The target is a DUF2489 domain-containing protein from Rhodothermales, and the sequence used here may be just one domain of it. The site is mostly helical. It combines a hydrophobic patch, a pair of tryptophans and several acidic side chains, and the binder that faces it is a nanobody (VHH).

Target sequence: MDSVTERARRAESVAVAQAVLLGDLDAVRGAWGLSRLRHDWEAEDDPDFLFMSGVASETDGFPLGPERSHWHPSALARNDAELAEVIAWWDASVREACRRIVDRYGPTVLGPVAR

Starting nanobody: QVQLQESGGGLVQAGGSLRLSCAASGRTSSTYLVGWFRQAPGTEREFVAAIFLRSGFAYYADSVKGRFTISIDKAKNTVYLQMNSLKPEDTAVYYCAANGKPGHPYDYDYWGQGTQVTVSS

Modelled complex:
């Protein structure tokens, strides 16, 4: 692992976790991002990143990207309503794991962080 | 609301294998994660392995990786812990635990009574 890759993965992971804590990114999208970012650096086996991979696996059926344009509007509306319930279900657990990720990999002194 | 019952513990020689079972009953509809924990005398209870019940995504403590495998039989509502290459250090009471709803990632609401595993040298 080169140090450029490690620094990039650390910075991106903290940014995603902070976005979840601030409410700028929902818990499911946050879990998907952190699950992807776990690989190829010291977070590969980090228990909070592994939890995010579990959440990503539990929610892998939702269309979150450009594929949404291929869905009928009524199907998207039902999917988005279900997704909102799933986000609410995972929110507390994902936010707690995000807080631990920021504490572990972020700057030594942090400003106020949403909980 | 959820009852957990462990079985399969016993005495085994170092290098041997055991399979633990955790049978779940009651109102399991909100349960999403089952974990195995262990506690040796004079120590704190420690995490061993966990599995997400819908997807089967599993993960392990470093001390058991490559030796232990957690799995789920959804039809029987039973989680298994296959323990291979057992060492004297694996001697402990093994507990299964389940959550009742999402909370802290390792905050388990329901616990079994435990099953003793003893590994002789």
């Amino acid at each position: 692992m080169d140090s450029v890759t490690e620094r990039a993965r650390r910075a991106e992971s903290v940014a995603v976790a902070q976005a979840v804590l601030l409410g700028d990114l929902d818990a499911v999208r946050g879990a998907w991002g952190l699950s992807r970012l776990r690989h190829d650096w010291e977070a590969e086996d980090d228990p909070d990143f592994l939890f995010m991979s579990g959440v990503a696996s539990e929610t892998d059926g939702f269309p979150l990207g450009p594929e949404r344009s291929h869905w009928h509007p009524s199907a998207l509306a039902r999917n988005d309503a279900e997704l909102a319930e799933v986000i609410a279900w995972w929110d507390a657990s994902v936010r707690e794991a995000c807080r631990r990720i920021v504490d572990r990999y972020g700057p030594t002194v942090l400003g106020p962080v949403a909980r | 609301q959820v009852q957990l019952q462990e079985s399969g513990g016993g005495l085994v020689q170092a290098g041997g294998s055991l399979r633990l079972s955790c049978a779940a009953s009651g109102r399991t509809s909100s349960t999403y994660l089952v974990g195995w924990f262990r506690q040796a005398p004079g120590t704190e209870r420690e995490f061993v392995a966990a599995i997400f019940l819908r997807s089967g995504f599993a993960y392990y403590a470093d001390s058991v990786k490559g030796r232990f495998t957690i799995s789920i039989d959804k039809a029987k509502n039973t989680v298994y812990l296959q323990m291979n290459s057992l060492k004297p250090e694996d001697t402990a009471v093994y507990y299964c635990a389940a959550n009742g709803k999402p909370g802290h990632p390792y905050d388990y609401d329901y616990w079994g009574q435990g099953t003793q595993v003893t590994v002789s040298s």

All structures and affinity changes below are computed predictions, with no binding measurements behind them. Numbering runs sequentially along each chain and follows no antibody scheme.

At the start, the nanobody's CDR2 loop makes most of the contacts, along the target's Leu50 to Asp60. Binder Tyr32 in CDR1 rests against target Trp89 and Trp90, binder Pro102 in CDR3 touches target Ser93, and framework Lys65 forms a salt bridge with target Asp45. Each step makes replacements in the nanobody and compares the result with the parent sequence, the best design so far.

## Step 1: Positions 52 and 103

Phe52 to Tyr and Gly103 to Gln together decrease predicted affinity. Tyr52 keeps the phenylalanine's contacts with target Gly54 and Glu58 but loses Phe51 and Trp90. Gln103 only grazes target Phe51 and Ser93, and binder Ser55 gains a hydrogen bond to target Ser57. The lost aromatic packing may outweigh these gains here, though neither replacement can be blamed alone. The parent stays.

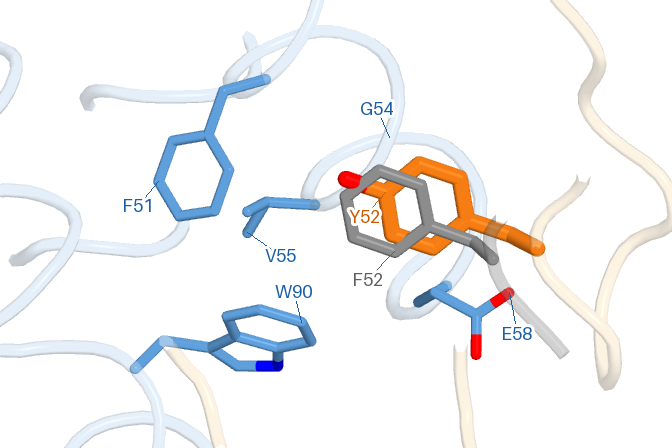
Phe52 to Tyr beside target Phe51, Gly54, Glu58 and Trp90, with the old side chain gray, the new one orange and target residues blue. In every panel, a dashed line is a polar contact in that particular model; only those that persist from model to model count as bonds in the text.

## Step 2: Positions 103 and 105

Changing Gly103 to Asn and Pro105 to Leu is expected to reduce affinity. Neither original residue has a steady target contact. Asn103 brushes the helix around target Ser93, while Leu105 lies against target Phe51, Ala97 and Arg100 and makes a backbone hydrogen bond to Glu96. These added contacts do not explain the decline, and the pair is dropped.

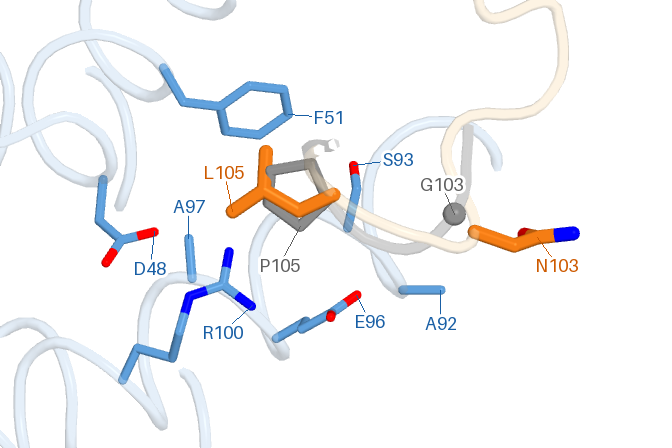
Pro105 to Leu and Gly103 to Asn near target Phe51, Ser93, Glu96, Ala97 and Arg100.

## Step 3: Positions 54 and 106

With Arg54 to Lys and Tyr106 to Asp, predicted affinity decreases. Lys54 still engages target Glu58 but lacks the arginine's salt bridge to target Asp60 and its hydrogen bond to the backbone of target Ser57. Position 106 makes no steady contact either way, and the nanobody shifts on the site. Lysine preserves charge but offers fewer hydrogen-bond donors, which may matter here. Neither replacement is kept.

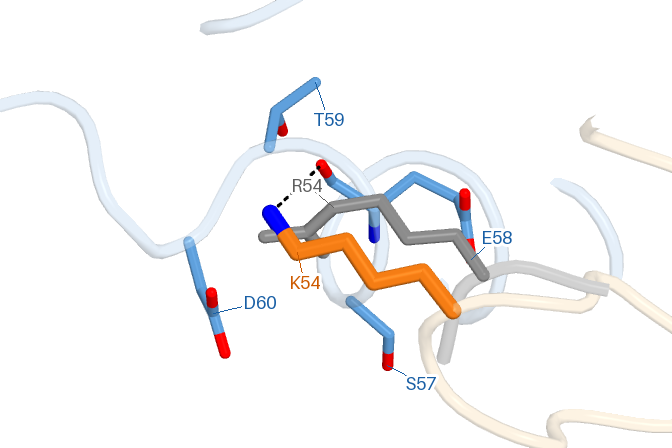
Arg54 to Lys next to target Ser57, Glu58 and Asp60.

## Step 4: Positions 55 and 57

Ser55 to Thr with Phe57 to Met is expected to reduce affinity sharply. The variant has no reliable placement on the target, so its contacts are unknown. In the parent, Ser55 hydrogen-bonds to target Glu58, and Phe57 covers target Leu50, Ser53 and Gly54. Threonine's extra methyl may crowd the loop, or flexible methionine may be a poor substitute for a flat ring. The parent stands.

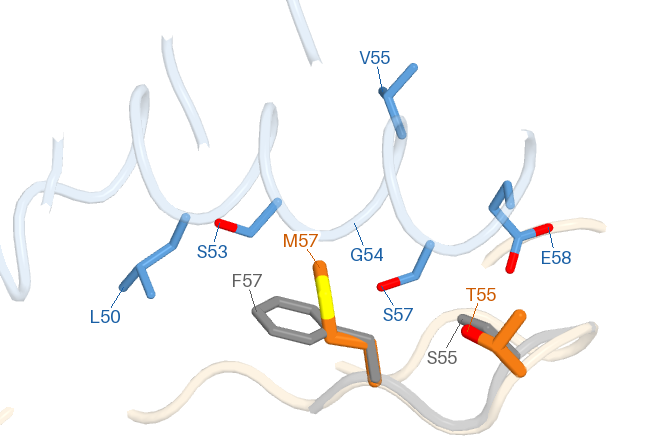
Phe57 to Met and Ser55 to Thr, overlaid on the parent's pose, near target Leu50, Ser53, Gly54 and Glu58.

## Step 5: Positions 53 and 55

Leu53 to Val and Ser55 to Gly increase predicted affinity. Position 53 only skims target Glu58, before and after. Gly55 gives up the serine's side-chain contacts but retains the backbone hydrogen bond to that glutamate. Binder Phe52 also loses target Trp90, and binder Arg54 loses its bond to target Ser57.

The contacts do not account for the gain. One possibility is that glycine, which can adopt backbone angles unfavorable to other residues, eases the CDR2 turn. Both replacements enter the parent sequence.

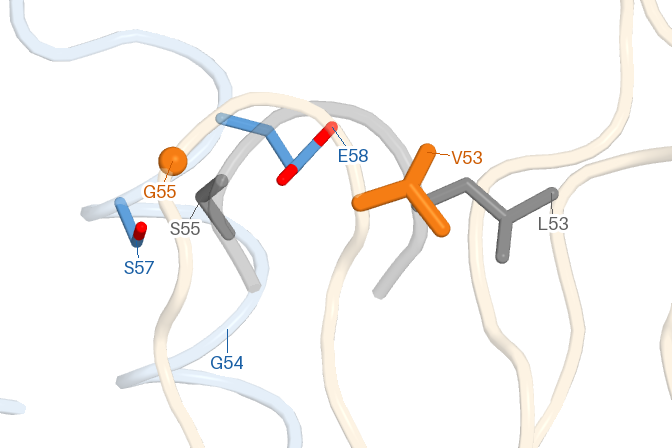
Ser55 to Gly and Leu53 to Val beside target Gly54, Ser57 and Glu58.

## Step 6: Positions 52, 54 and 59

Predicted affinity falls steeply with Phe52 to Leu, Arg54 to Lys and Tyr59 to Ile. No dependable complex emerges. The parent's Phe52 contacts target Phe51, Gly54 and Glu58, its Arg54 bonds to target Glu58, and its Tyr59 leans on target Leu50. Branched aliphatic groups may cover this helix less well than the two rings, but the lysine could also contribute. All three are discarded.

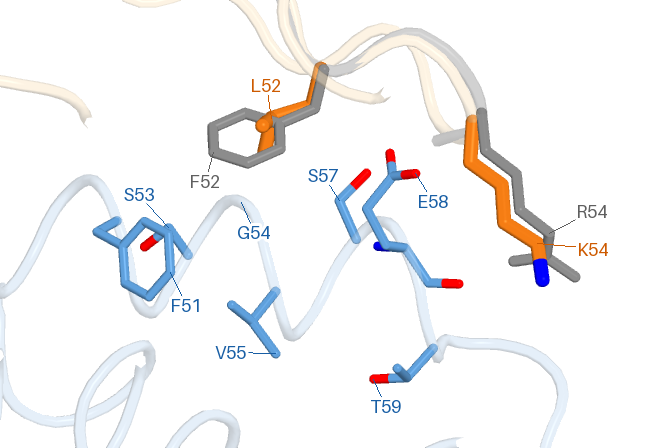
Phe52 to Leu and Arg54 to Lys, superimposed on the parent's pose, near target Phe51, Gly54 and Glu58.

## Step 7: Positions 55 and 57

Replacing Gly55 with Asn and Phe57 with Gln brings a large decrease in predicted affinity. The binding mode becomes uncertain. Glutamine would put a polar amide where a ring shields target Leu50, and asparagine adds bulk where the parent meets target Glu58 through backbone alone. Either could be costly, and the parent is unchanged.

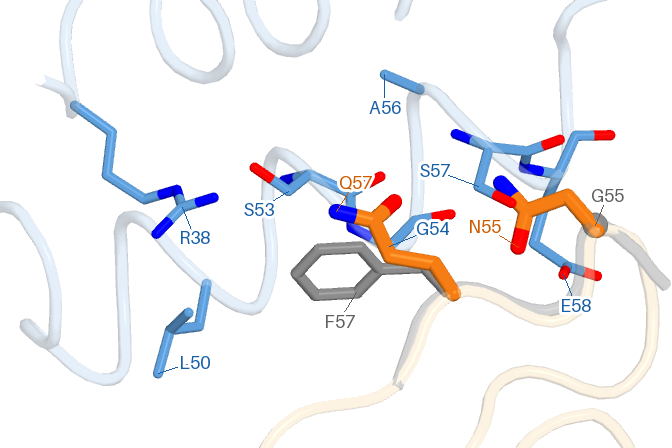
Phe57 to Gln and Gly55 to Asn, placed on the parent's pose, by target Leu50, Ser53, Ser57 and Glu58.

## Step 8: Positions 57 and 102

Phe57 to Arg and Pro102 to Ser are expected to reduce affinity greatly. The model cannot place this variant with confidence. Arginine would bring a charge to the patch at target Leu50, not far from target Arg38, while serine removes the proline ring that now lies against target Trp89. Losing nonpolar contact in two loops is a plausible cause, and neither change is retained.

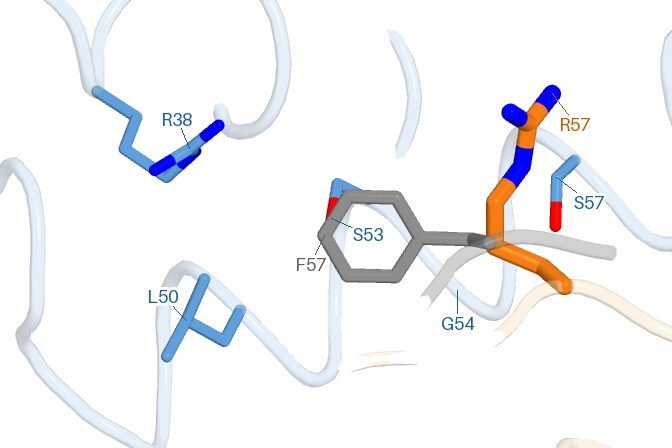
Phe57 to Arg near target Arg38, Leu50, Ser53 and Gly54.

## Step 9: Positions 32, 33 and 52

The combination of Tyr32 to Val, Leu33 to Ile and Phe52 to Tyr is expected to enhance affinity. Val32 touches both target Trp89 and Trp90, where the parent's tyrosine reaches only Trp90. Position 33 remains without a steady contact. Tyr52 lets go of target Phe51, but binder Gly56 and Phe57 gain backbone hydrogen bonds to target Ser57, and Phe57 also packs against it.

CDR2 may be seating more closely on the helix. Tyr52 belongs to an unfavorable pair in step 1, so its value may depend on its neighbors, or the gain may come from CDR1. All three replacements carry forward.

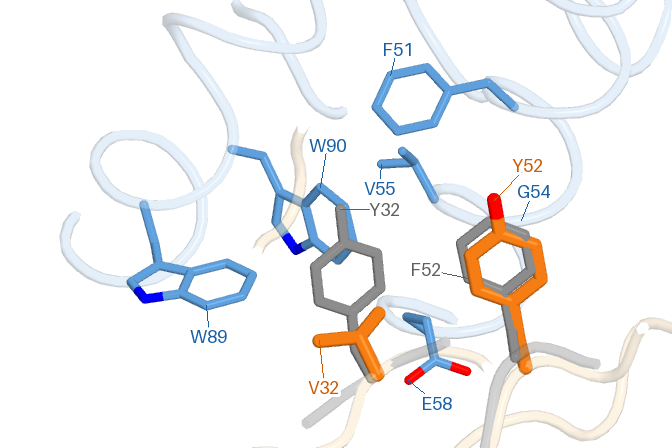
Phe52 to Tyr and Tyr32 to Val with target Phe51, Gly54, Glu58, Trp89 and Trp90.

## Step 10: Positions 56, 57 and 103

Gly56 to Tyr, Phe57 to Ile and Gly103 to His strongly decrease predicted affinity. No trustworthy arrangement is found. In the parent, the backbones at 56 and 57 bond to target Ser57, and that of Gly103 bonds to target Ser93. New rings could obstruct these close approaches, while isoleucine lacks the flat face of Phe57. The set is rejected.

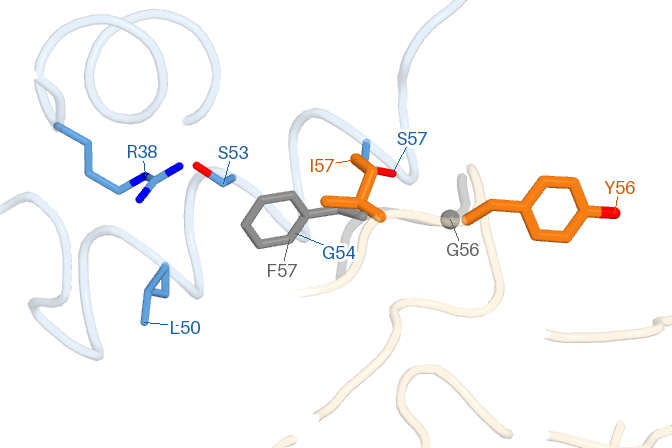
Phe57 to Ile and Gly56 to Tyr, overlaid on the parent's pose, near target Leu50, Ser53 and Ser57.

## Step 11: Positions 52 and 54

A large drop in predicted affinity follows Tyr52 to Lys and Arg54 to Phe. The variant's position is unresolved. Lysine might seem to suit target Glu58, but it removes the ring lying over target Gly54, and phenylalanine has no side-chain donor for the backbone of Glu58. The loop probably needs its ring and charge in their existing places, and the parent keeps them.

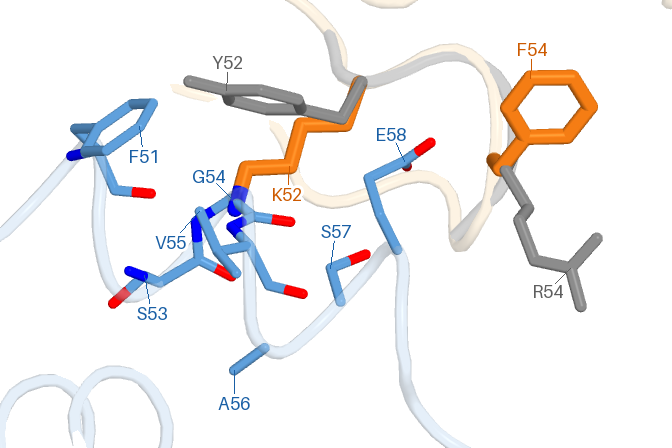
Arg54 to Phe and Tyr52 to Lys, set on the parent's pose, beside target Gly54, Ser57 and Glu58.

## Step 12: Positions 55 and 57

Gly55 to Arg plus Phe57 to Trp is expected to reduce affinity substantially. The complex is too uncertain to read contacts from. Tryptophan stays aromatic but may be too large for the spot by target Leu50 and Ser53. Arginine may disrupt the glycine's backbone bonds to target Ser57 and Glu58. Both are set aside.

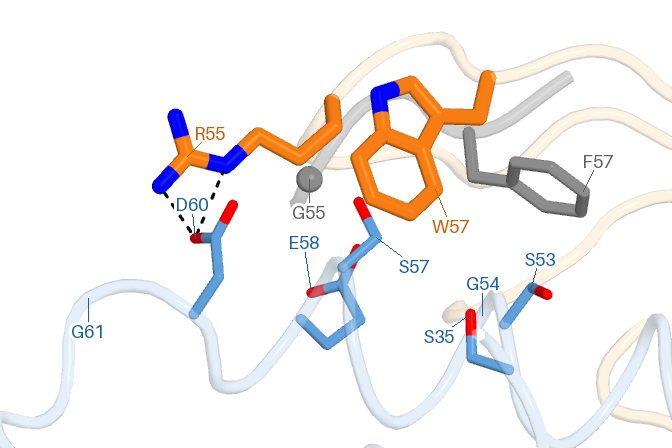
Phe57 to Trp and Gly55 to Arg near target Ser53, Ser57, Glu58 and Asp60.

## Step 13: Positions 52 and 106

With Tyr52 to Arg and Tyr106 to Phe, predicted affinity decreases markedly. No convincing pose results. Phe106 preserves the ring that now touches target Pro47, although it lacks the hydroxyl. Arg52 is the more drastic change and so the likelier cause, since it removes the ring against target Gly54 and Glu58. The parent remains.

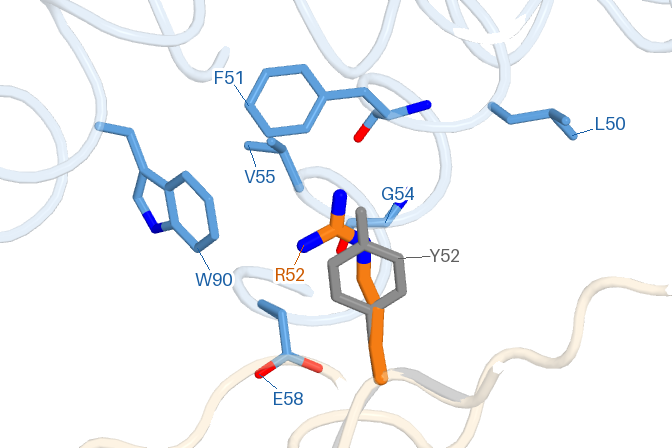
Tyr52 to Arg, superimposed on the parent's pose, among target Phe51, Gly54, Glu58 and Trp90.

## Step 14: Positions 54 and 55

Arg54 to Lys and Gly55 to Lys cause a steep decrease in predicted affinity. The nanobody finds no well-defined seat, despite the added positive charge near target Glu58 and Asp60. The parent hydrogen-bonds to target Ser57 and Glu58 through these positions, which suggests that their geometry matters more than net charge. Neither lysine is adopted.

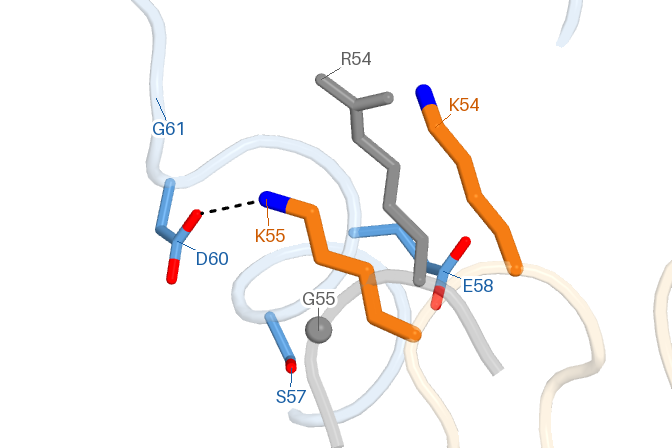
Gly55 to Lys and Arg54 to Lys by target Ser57, Glu58 and Asp60.

## Step 15: Positions 52, 53 and 55

Tyr52 to Phe, Val53 to Leu and Gly55 to Ser, which restore the starting CDR2, are expected to reduce affinity by a wide margin. Phe52 regains target Phe51 and Trp90, Ser55 regains its side-chain bond to target Glu58, and position 53 stays peripheral. However, binder Gly56 and Phe57 lose their backbone bonds to target Ser57. That backbone fit appears to be worth more than the recovered contacts, and the parent is retained.

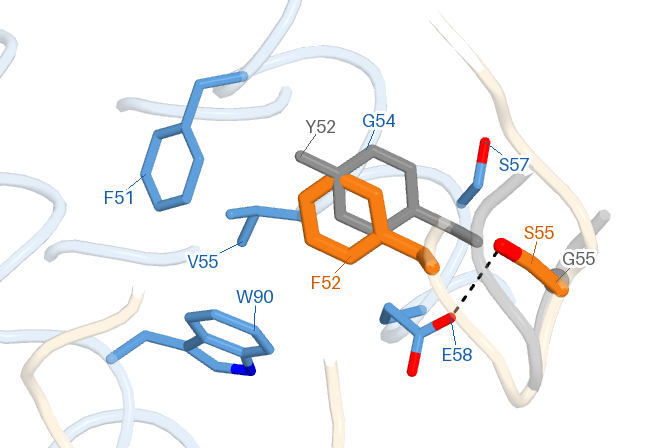
Tyr52 to Phe and Gly55 to Ser with target Phe51, Ser57, Glu58 and Trp90.

## Step 16: Positions 32 and 105

Predicted affinity drops considerably with Val32 to Tyr and Pro105 to Phe. Tyr32 touches the same two target tryptophans as valine, while position 105 moves from target Phe51 to Pro47 and Leu50. Binder Tyr106 loses target Pro47, and binder Gly56 loses its bond to target Ser57. The larger side chains may displace neighboring contacts, so that even CDR2 is affected. The pair is not kept.

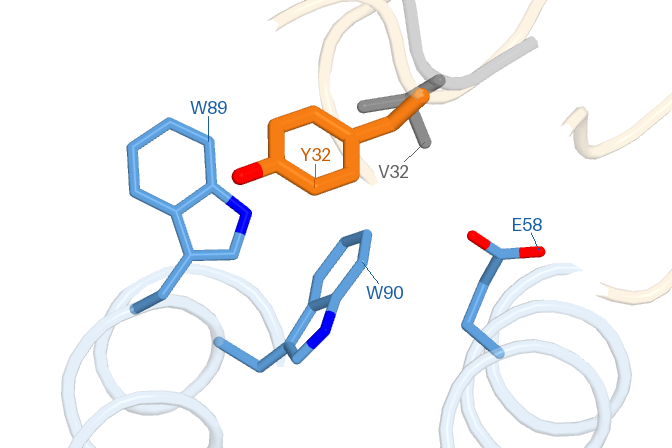
Val32 to Tyr beside target Glu58, Trp89 and Trp90.

## Step 17: Positions 52 and 104

Tyr52 to Ser together with His104 to Phe is expected to reduce affinity severely. The placement is unreliable. Serine is too short to cover target Gly54 and Glu58 as tyrosine does, and probably leaves a gap. His104 only brushes target Arg100 in the parent, so the part played by phenylalanine is unclear. The parent holds.

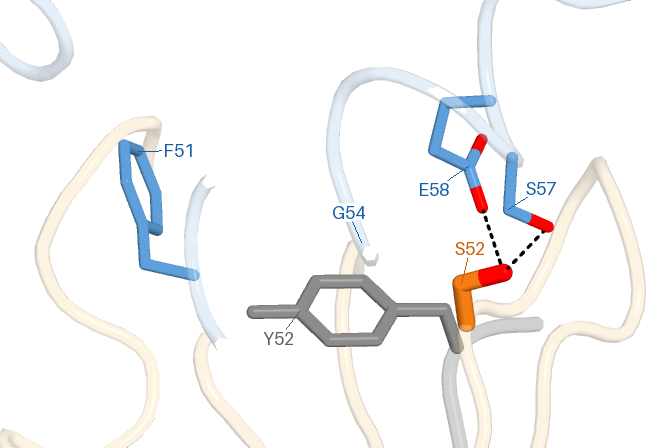
Tyr52 to Ser near target Phe51, Gly54 and Glu58.

## Step 18: Positions 57 and 100

Phe57 to Val and Gly100 to Asp greatly decrease predicted affinity. The model settles on no credible complex. Valine is hydrophobic but probably cannot span target Leu50, Ser53 and Ser57. Aspartate would add a charge where glycine lightly touches target Trp89. Both replacements are dropped.

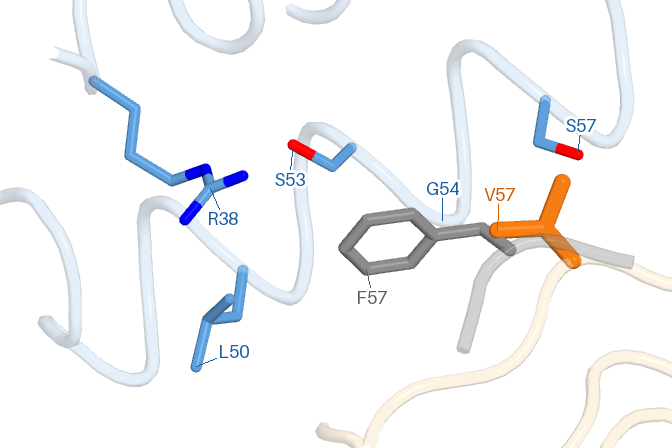
Phe57 to Val by target Leu50, Ser53, Gly54 and Ser57.

## Step 19: Positions 59 and 103

With Tyr59 to Phe and Gly103 to Gln, predicted affinity increases. Phe59 maintains contact with target Leu50, so the hydroxyl seems dispensable. Gln103 lies against target Ser93 in place of the glycine's backbone bond. CDR3 rearranges: Lys101 takes over target Trp89 from Pro102, Pro102 loses its bond to target Ser93, and Pro105 moves from target Phe51 to Pro47.

The gain may reflect this repacking or a more hydrophobic partner for target Leu50. Gln103 also appears in the unfavorable step 1, a reminder to judge replacements in context. Both are kept.

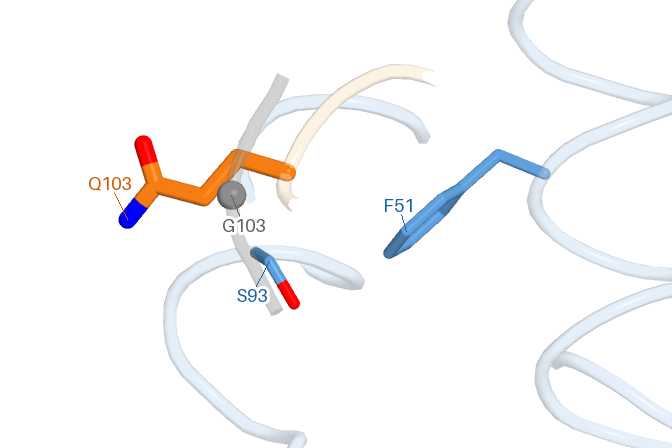
Gly103 to Gln next to target Phe51 and Ser93.

## The resulting design

The best design overall comes from step 19: QVQLQESGGGLVQAGGSLRLSCAASGRTSSTVIVGWFRQAPGTEREFVAAIYVRGGFAFYADSVKGRFTISIDKAKNTVYLQMNSLKPEDTAVYYCAANGKPQHPYDYDYWGQGTQVTVSS

It carries Tyr32 to Val, Leu33 to Ile, Phe52 to Tyr, Leu53 to Val, Ser55 to Gly, Tyr59 to Phe and Gly103 to Gln. Its predicted affinity is far higher than at the start, and the modelled interface is moderately confident.

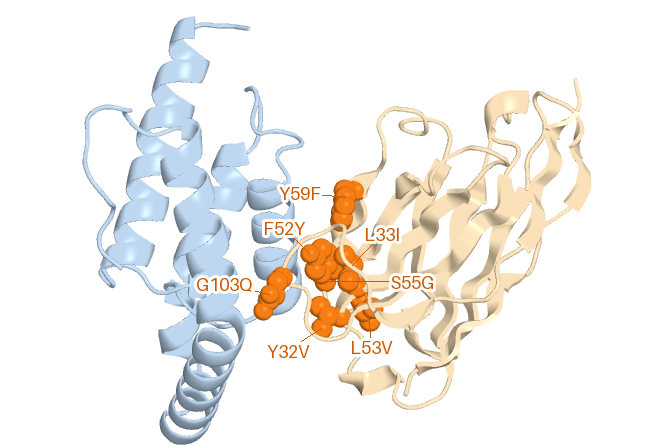
The final complex, with the target pale blue, the binder pale orange and side chains that differ from the start as orange spheres.

## What the target wants

Every step changes several residues, so preferences at single positions are inferences. The predictions favor a CDR2 that lies closely along the helix from target Leu50 to Glu58. That means aromatic rings at binder positions 52, 57 and 59, with tyrosine at 52 and phenylalanine at the other two in the best design. It also means binder Arg54 against target Glu58, and glycines at 55 and 56 whose backbones can bond to the helix at target Ser57.

Around this core, the predictions favor compact binder Val32 near target Trp90, and a CDR3 that contacts target Trp89, Trp90, Ser93 and Pro47 through Lys101, Pro102, Gln103, Pro105 and Tyr106. Framework Lys65 pairs with target Asp45, although binder Asp62 puts a like charge nearby.

The changes to avoid are those that recur in variants with lower predicted affinity: any replacement tried for binder Phe57 or Arg54, a nonaromatic residue at 52, added bulk at 55, and a larger hydrophobic residue in place of Pro105. On this site, the predictions reward a close backbone fit more consistently than extra contacts or extra positive charge.